Antibody variants against a Bacillus GntR family regulator

The target was a GntR family transcriptional regulator from Bacillus, possibly a single domain of it. Its sequence was: MELFKRTNLDKTELLLLYIMKELEADKAPVKLSYNQLQDYLRANRNTTSKAIKGLKEQGLLSVTVGQGKASNTYQLILGTKV

The site was largely helical, combining leucine and tyrosine side chains with charged residues from helices and loops. The binder was an antibody Fv, numbered here sequentially along each chain, and it started as: VH: QVQLQESGPGLVKPSETLSLTCTVSGFSISDNGWHWVRQAPGKGLEWLGVIILSEYTYYNTPFTSRLTISVDTSKNQFSLKLSSVTAADTAVYYCARALFGGASHWGQGTLVTVSS VL: EIVLTQSPDFQSVTPKEKVTITCRASQSVDSQLHWYQQKPDQSPKLLIKHAKKLESGIPSRFSGSGSGTDFTLTINSLEAEDAATYYCQQSYRMPLTFGQGTKLEIK

Predicted structure:
Amino acid sequence: MELFKRTNLDKTELLLLYIMKELEADKAPVKLSYNQLQDYLRANRNTTSKAIKGLKEQGLLSVTVGQGKASNTYQLILGTKV
Amino acid sequence: QVQLQESGPGLVKPSETLSLTCTVSGFSISDNGWHWVRQAPGKGLEWLGVIILSEYTYYNTPFTSRLTISVDTSKNQFSLKLSSVTAADTAVYYCARALFGGASHWGQGTLVTVSS
Amino acid sequence: EIVLTQSPDFQSVTPKEKVTITCRASQSVDSQLHWYQQKPDQSPKLLIKHAKKLESGIPSRFSGSGSGTDFTLTINSLEAEDAATYYCQQSYRMPLTFGQGTKLEIK
Repeated sequence: MELFKRTNLDKTELLLLYIMKELEADKAPVKLSYNQLQDYLRANRNTTSKAIKGLKEQGLLSVTVGQGKASNTYQLILGTKV
Repeated sequence: QVQLQESGPGLVKPSETLSLTCTVSGFSISDNGWHWVRQAPGKGLEWLGVIILSEYTYYNTPFTSRLTISVDTSKNQFSLKLSSVTAADTAVYYCARALFGGASHWGQGTLVTVSS
Repeated sequence: EIVLTQSPDFQSVTPKEKVTITCRASQSVDSQLHWYQQKPDQSPKLLIKHAKKLESGIPSRFSGSGSGTDFTLTINSLEAEDAATYYCQQSYRMPLTFGQGTKLEIK
């Protein structure tokens, strides 16, 4: 609820946070390709990577890197229930 | 507890603009993705578009030139405007929440007929 | 655009039997596929999200399986109230798309 009213996140980070929450990445890890994330965010690879890093730096996202060409796995980290 | 309710005229003349509003209770319109979906009589479901975080809009390809989805935060409502309608736009129109993760909340639907 | 093709379009079934409905995607949607039930004059009702996850309040006779391009909705012991039209929907890539629907009737 208050998750999306943070003033320390830019718009791409907020949209990424929204997508992760809607995919229930707070309840179970979600495997997502960069191409899929770029489509959701309407953003290039660099902007997508920056948004991921931004959420990681805020402690909101954990990333498990996929082996080889496998997609990464994402966990949304929430301090309180929403 | 969460309720979505479509409202608007049930009859629209060809070439005019179809305008619908979805009133949301139980959730803030600013915090979610809000979708319009339609269903022509006897046909399947067709996704029209979404507004996310009151700002980001995405429209299905056939509708990009005719469709506008907008939000009125003060009334906790989001709206659909579809311009230049024809008989092919006759359908039941649904508002829905959160189709990216599976939509558990839908309005009851409103039939809009496009006829002279 | 990702096209979802359901099979069959229509099925007449006997109560207590196992029913299988398939949804085939024109390209991989990973697990971003959802199933809805729609009864006449009603809004769609979410049954299964993310291919396999049963929505709260949905009877356990419903289950989903599959990933990538081939998905299945199963009703393990059909009940009379399960007569409805069923839709799959993908959210892997915009535009979001639905299958054409599968109508189940009770014999």

All structures and outcomes below were computed, not measured, and real binding may differ.

In the starting model, the second VH loop lay against target F4, K11, L14, L15 and Y18, while VH F100 rested on target Y18, E22 and Y40. VL lysines paired with target E24, and the backbone of the third VL loop hydrogen bonded to target D39 and Y40. Each candidate was built from and compared with the best design so far, called the reference.

The first candidate, VH Y58R, was computed to be strongly unfavorable. The tyrosine had hydrogen bonded to the backbone of target Y40 and leaned against target R42. The mutant could not be placed reliably on the target, so repulsion between the arginines was only a plausible explanation. The start remained the reference.

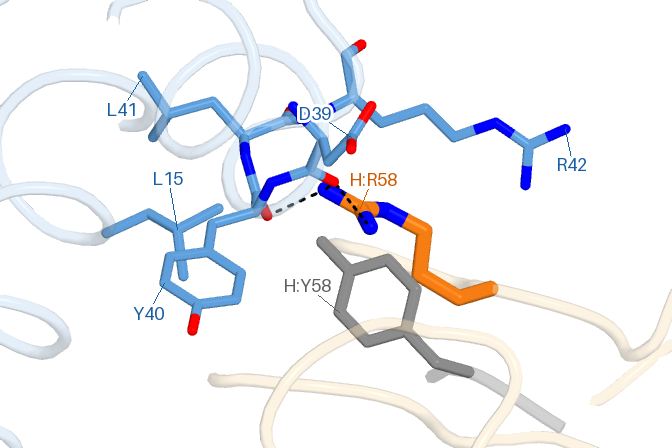
VH Y58R is shown near target L15, D39, Y40 and R42, with the old side chain gray, the new one orange and target residues blue. These views use one predicted model apiece and draw its polar contacts as dashes; only those that persist from model to model count as bonds in the text.

Combining VH Y58R with VL Q32F was predicted to be very harmful. VL Q32 had only grazed the target around L23, L32, Q36 and Y40. Again no dependable binding geometry emerged, so a larger, nonpolar side chain there did not compensate for the arginine.

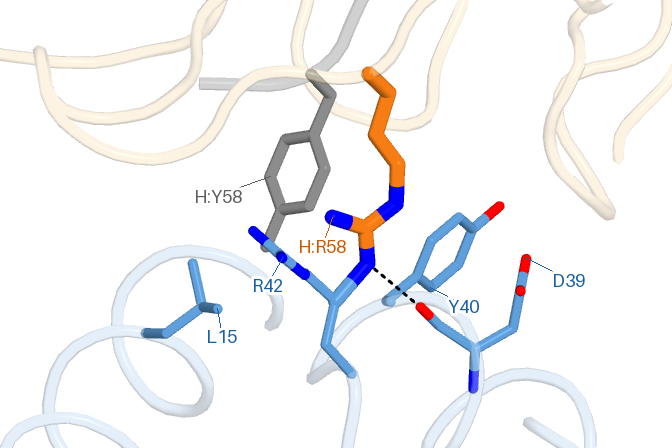
VH Y58R is shown with target L15, D39, Y40 and R42.

VH Y58R together with VH A98S was strongly favored by the calculation. The alanine had simply rested against target E22, whereas serine hydrogen bonded to it, as suits a small hydroxyl beside a carboxylate. VH R58 kept the bond to the target Y40 backbone but sat close to the like charge of target R42. Since Y58R alone had fared badly, the gain in this background traced to A98S, probably through its new hydrogen bond. Both mutations entered the reference.

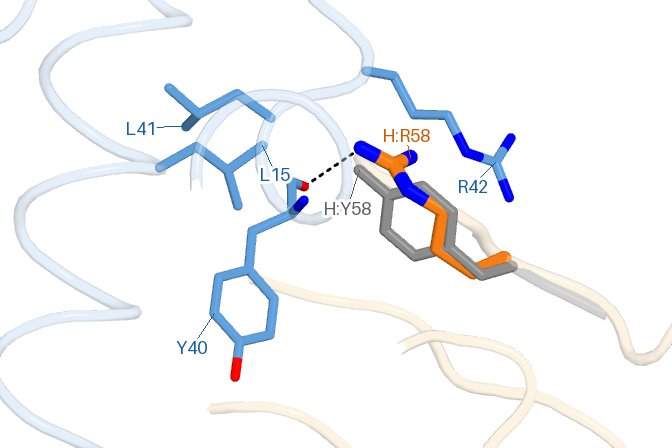
VH Y58R appears beside target L15, Y40, L41 and R42.

The candidate with VH I52A and VL Q32Y was predicted to be harmless, without clear benefit. Alanine retained the isoleucine's contact with target Y18 but lost L15. The tyrosine, unlike the loosely engaged glutamine, lay against target L23, L32 and Q36 and bonded to the K31 backbone. Elsewhere, VL Y92 gained a hydrogen bond to target S33, and VH R58 lost its bond to target Y40. Gains and losses may have cancelled, and neither mutation was kept.

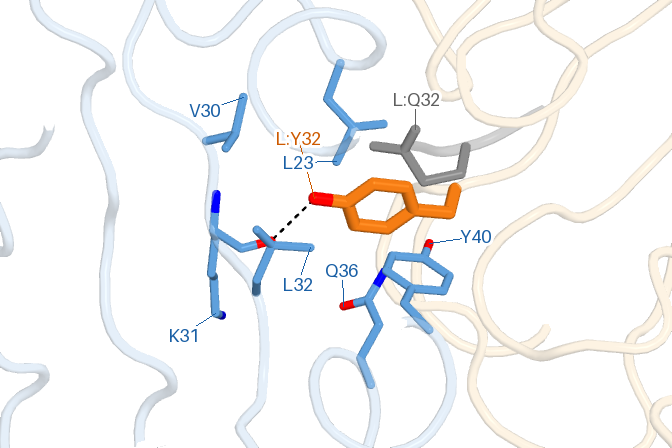
VL Q32Y is drawn among target L23, K31, L32, Q36 and Y40.

VH F100I with VL S91M was predicted to destabilize the complex severely. The phenylalanine had spanned target Y18, E22 and Y40, and the serine's backbone had bonded to Y40. The mutant's placement was too uncertain for contacts to be read. Loss of the ring, crowding by methionine or both could have been responsible.

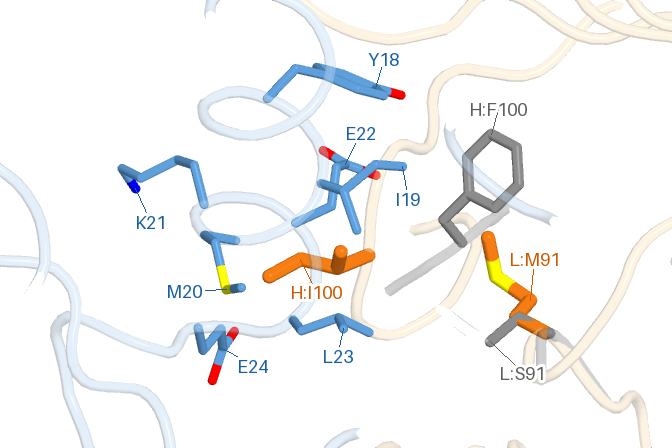
VH F100I and VL S91M are overlaid on the earlier design's pose, near target Y18, I19, E22 and L23.

VL L96F was computed to be favorable and joined the reference. Neither leucine nor phenylalanine touched the target consistently, so direct contacts did not explain the result. The backbone of VL Y92 gained a hydrogen bond to target Y40, suggesting that the larger ring might help position the third VL loop.

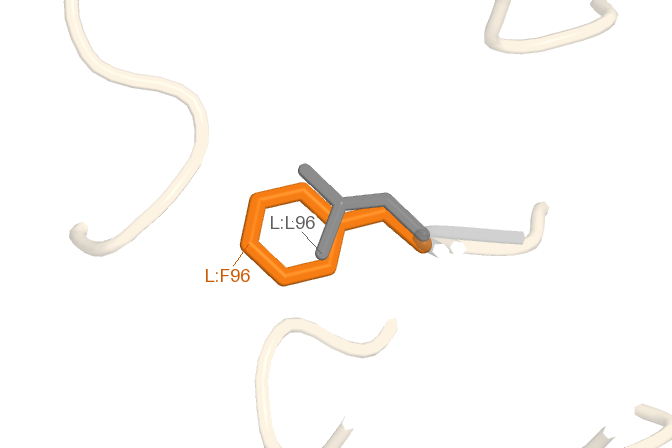
VL L96F is shown with no target residue near enough to draw.

The calculation was essentially indifferent to VL K53R. Lysine and arginine each formed a salt bridge with target E24, so the positive charge seemed to serve equally well on either side chain. The reference kept its lysine.

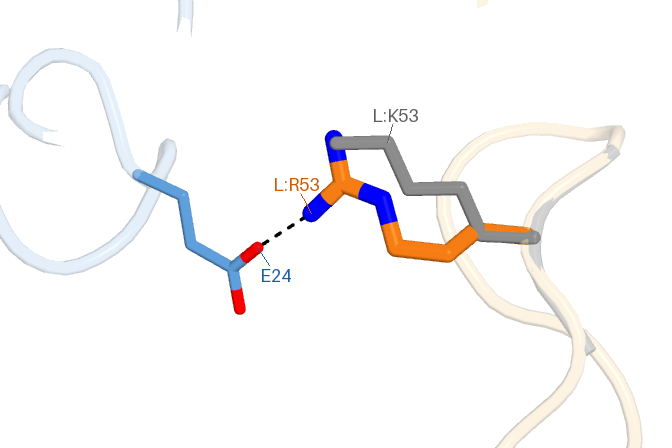
VL K53R is shown beside target E24.

VH R58D paired with VL H50F was predicted to be helpful. Aspartate gave up the bond to the target Y40 backbone but replaced a like-charge encounter with a salt bridge to target R42. Phenylalanine settled against target L23 and E24, which histidine had only brushed, and VL R93 gained a salt bridge to target D39. Better charge matching and fuller packing were both plausible causes, though neither mutation was tested alone. Both were carried forward.

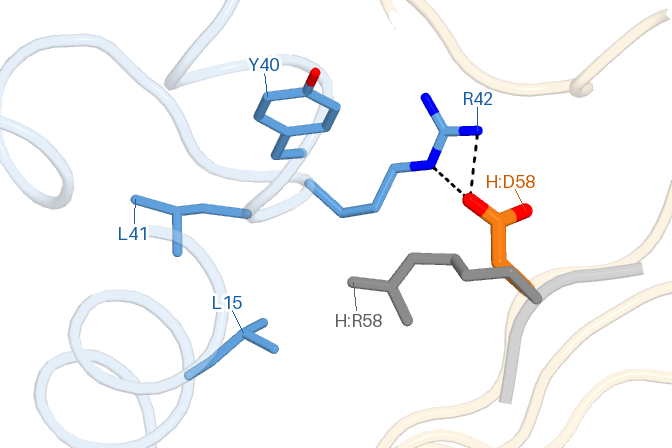
VH R58D is drawn with target L15, Y40, L41 and R42.

VL Y92H was computed to be roughly neutral. Histidine preserved the tyrosine's packing against target Q36 and its backbone hydrogen bonds to target Q36 and Y40, while adding a side-chain bond to Q36. That addition brought no evident advantage, perhaps because polar groups must give up water to bond with each other. Tyrosine stayed.

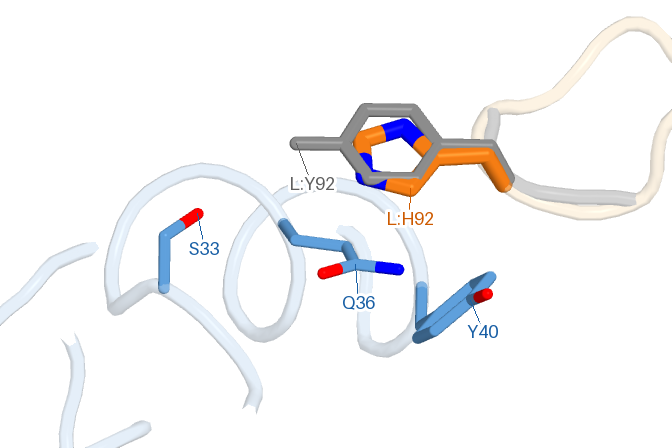
VL Y92H appears with target S33, Q36 and Y40.

The calculation strongly disfavored VL Q32L combined with VL S91R. In the current reference, the glutamine hydrogen bonded to target Q36 and Y40, whereas leucine offered only packing against target L23. Arginine lost the serine's backbone bond to target Y40 and scarcely reached that residue. Contacts also shifted across VH, where L53 left target F4 and L14 for L15, hinting at a broader displacement. The pair was dropped.

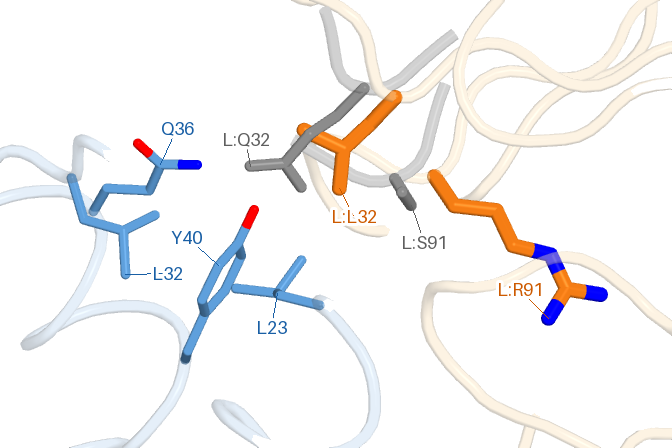
VL Q32L and VL S91R are shown with target L23, L32, Q36 and Y40.

On its own, VL S91R was predicted to be very harmful. The arginine lay against target L23, the backbone bond to target Y40 disappeared, and VH F100 lost contact with target Y18. This mutation was therefore sufficient for a large predicted loss. Although the serine bonded through its backbone, its small side chain probably allowed that close approach.

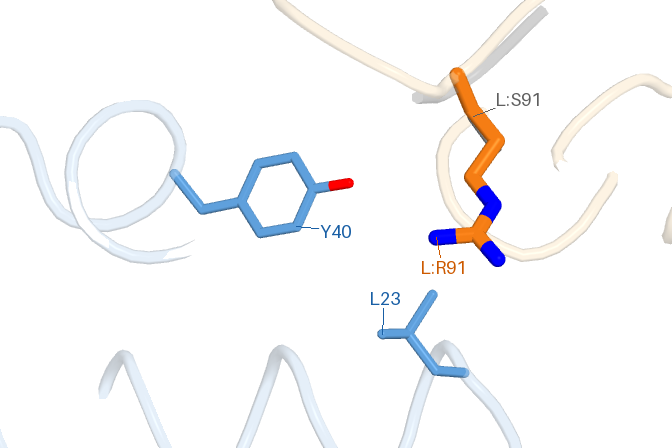
VL S91R is drawn next to target L23 and Y40.

Together, VH N32D and VH Y56F were predicted to be harmless but no improvement. Aspartate hydrogen bonded to target Y18, which asparagine had hardly touched, but brought negative charge near target E22. Phenylalanine kept the tyrosine's packing against target K11 and L15 while losing the bond to the K11 backbone. These effects may have been small or offsetting, and the reference was unchanged.

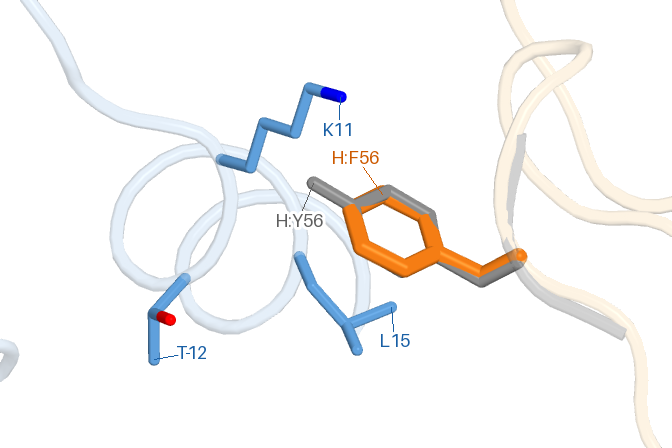
VH Y56F is shown with target K11, T12 and L15.

VH G33V was computed to be unfavorable. Glycine had hydrogen bonded through its backbone to target Y18, while valine instead touched target E22. VH I52 and F100 also lost their packing against Y18, and the bridge between VL R93 and target D39 broke. New VH contacts with target L15 and I19 apparently did not make up for this. The branched side chain seemed to disturb the fit around Y18.

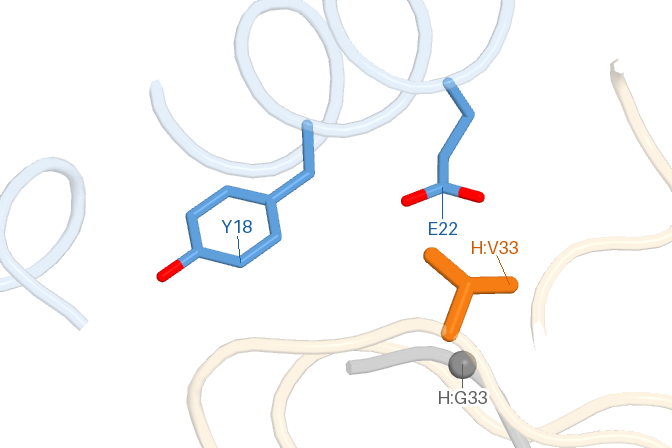
VH G33V appears beside target Y18 and E22.

VH G33Y was predicted to destabilize the complex greatly. With the glycine that had bonded to target Y18 replaced, the model found no trustworthy arrangement of the partners. The decline from glycine through valine to tyrosine was consistent with very little room at this position, and glycine was retained.

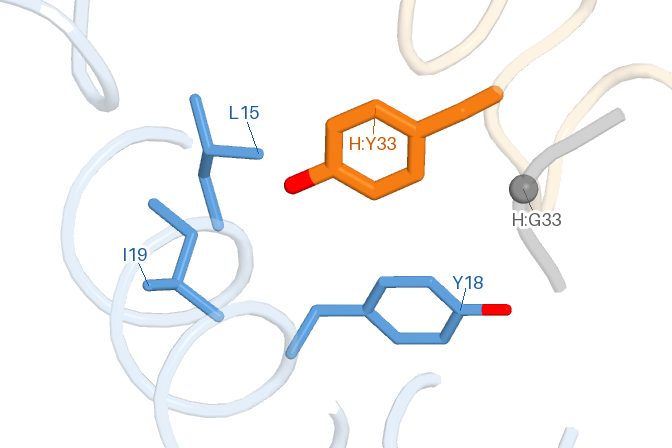
VH G33Y is drawn with target L15, Y18 and I19.

The candidate carrying VH D31Y and VH Y56I was disfavored by the calculation. The new tyrosine lay against target M1, F4 and K5, where aspartate had made only glancing contact. Isoleucine kept target L15 but lost both the packing against target K11 and the bond to its backbone. Because phenylalanine had been tolerated at VH 56 in another pair, loss of the ring was a reasonable suspect, though D31Y could not be excluded. Neither was kept.

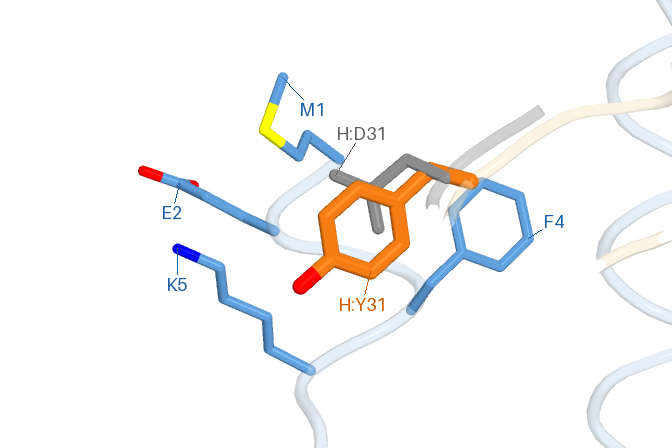
VH D31Y is shown near target M1, E2, F4 and K5.

The best design overall differed from the start by VH Y58D, VH A98S, VL H50F and VL L96F, and was computed to be far more favorable. Its sequence was: VH: QVQLQESGPGLVKPSETLSLTCTVSGFSISDNGWHWVRQAPGKGLEWLGVIILSEYTDYNTPFTSRLTISVDTSKNQFSLKLSSVTAADTAVYYCARSLFGGASHWGQGTLVTVSS VL: EIVLTQSPDFQSVTPKEKVTITCRASQSVDSQLHWYQQKPDQSPKLLIKFAKKLESGIPSRFSGSGSGTDFTLTINSLEAEDAATYYCQQSYRMPFTFGQGTKLEIK

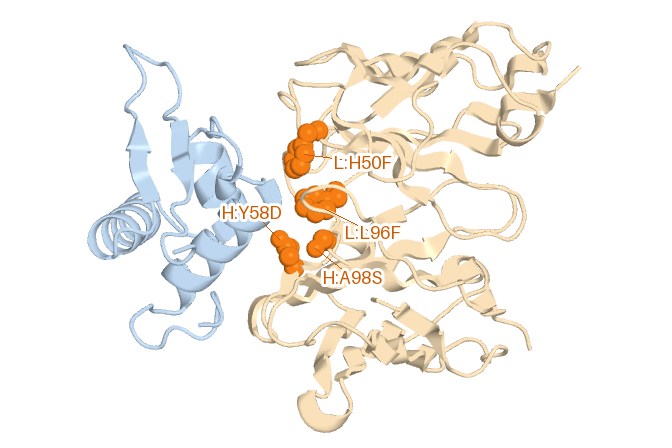
The whole final complex is shown with the target pale blue, the binder pale orange and side chains that differ from the start as orange spheres.

Overall, the predictions favored a close fit around target Y18 and Y40, with glycine at VH 33, a small serine at VL 91 and a hydroxyl at VH 98 for target E22. The favored design also kept VH F100 across both tyrosines, an aromatic ring at VH 56 against target K11 and L15, and a hydrogen bonding side chain at VL 32, although these positions were only varied in pairs. Phenylalanine was preferred at VL 96, apparently indirectly. An acid at VH 58 facing target R42 was favored jointly with phenylalanine at VL 50 against target L23, and either lysine or arginine served at VL 53 opposite target E24. The predictions argued against added bulk at VH 33, a long side chain such as arginine at VL 91, and positive charge beside target R42, which was tolerated only with serine at VH 98.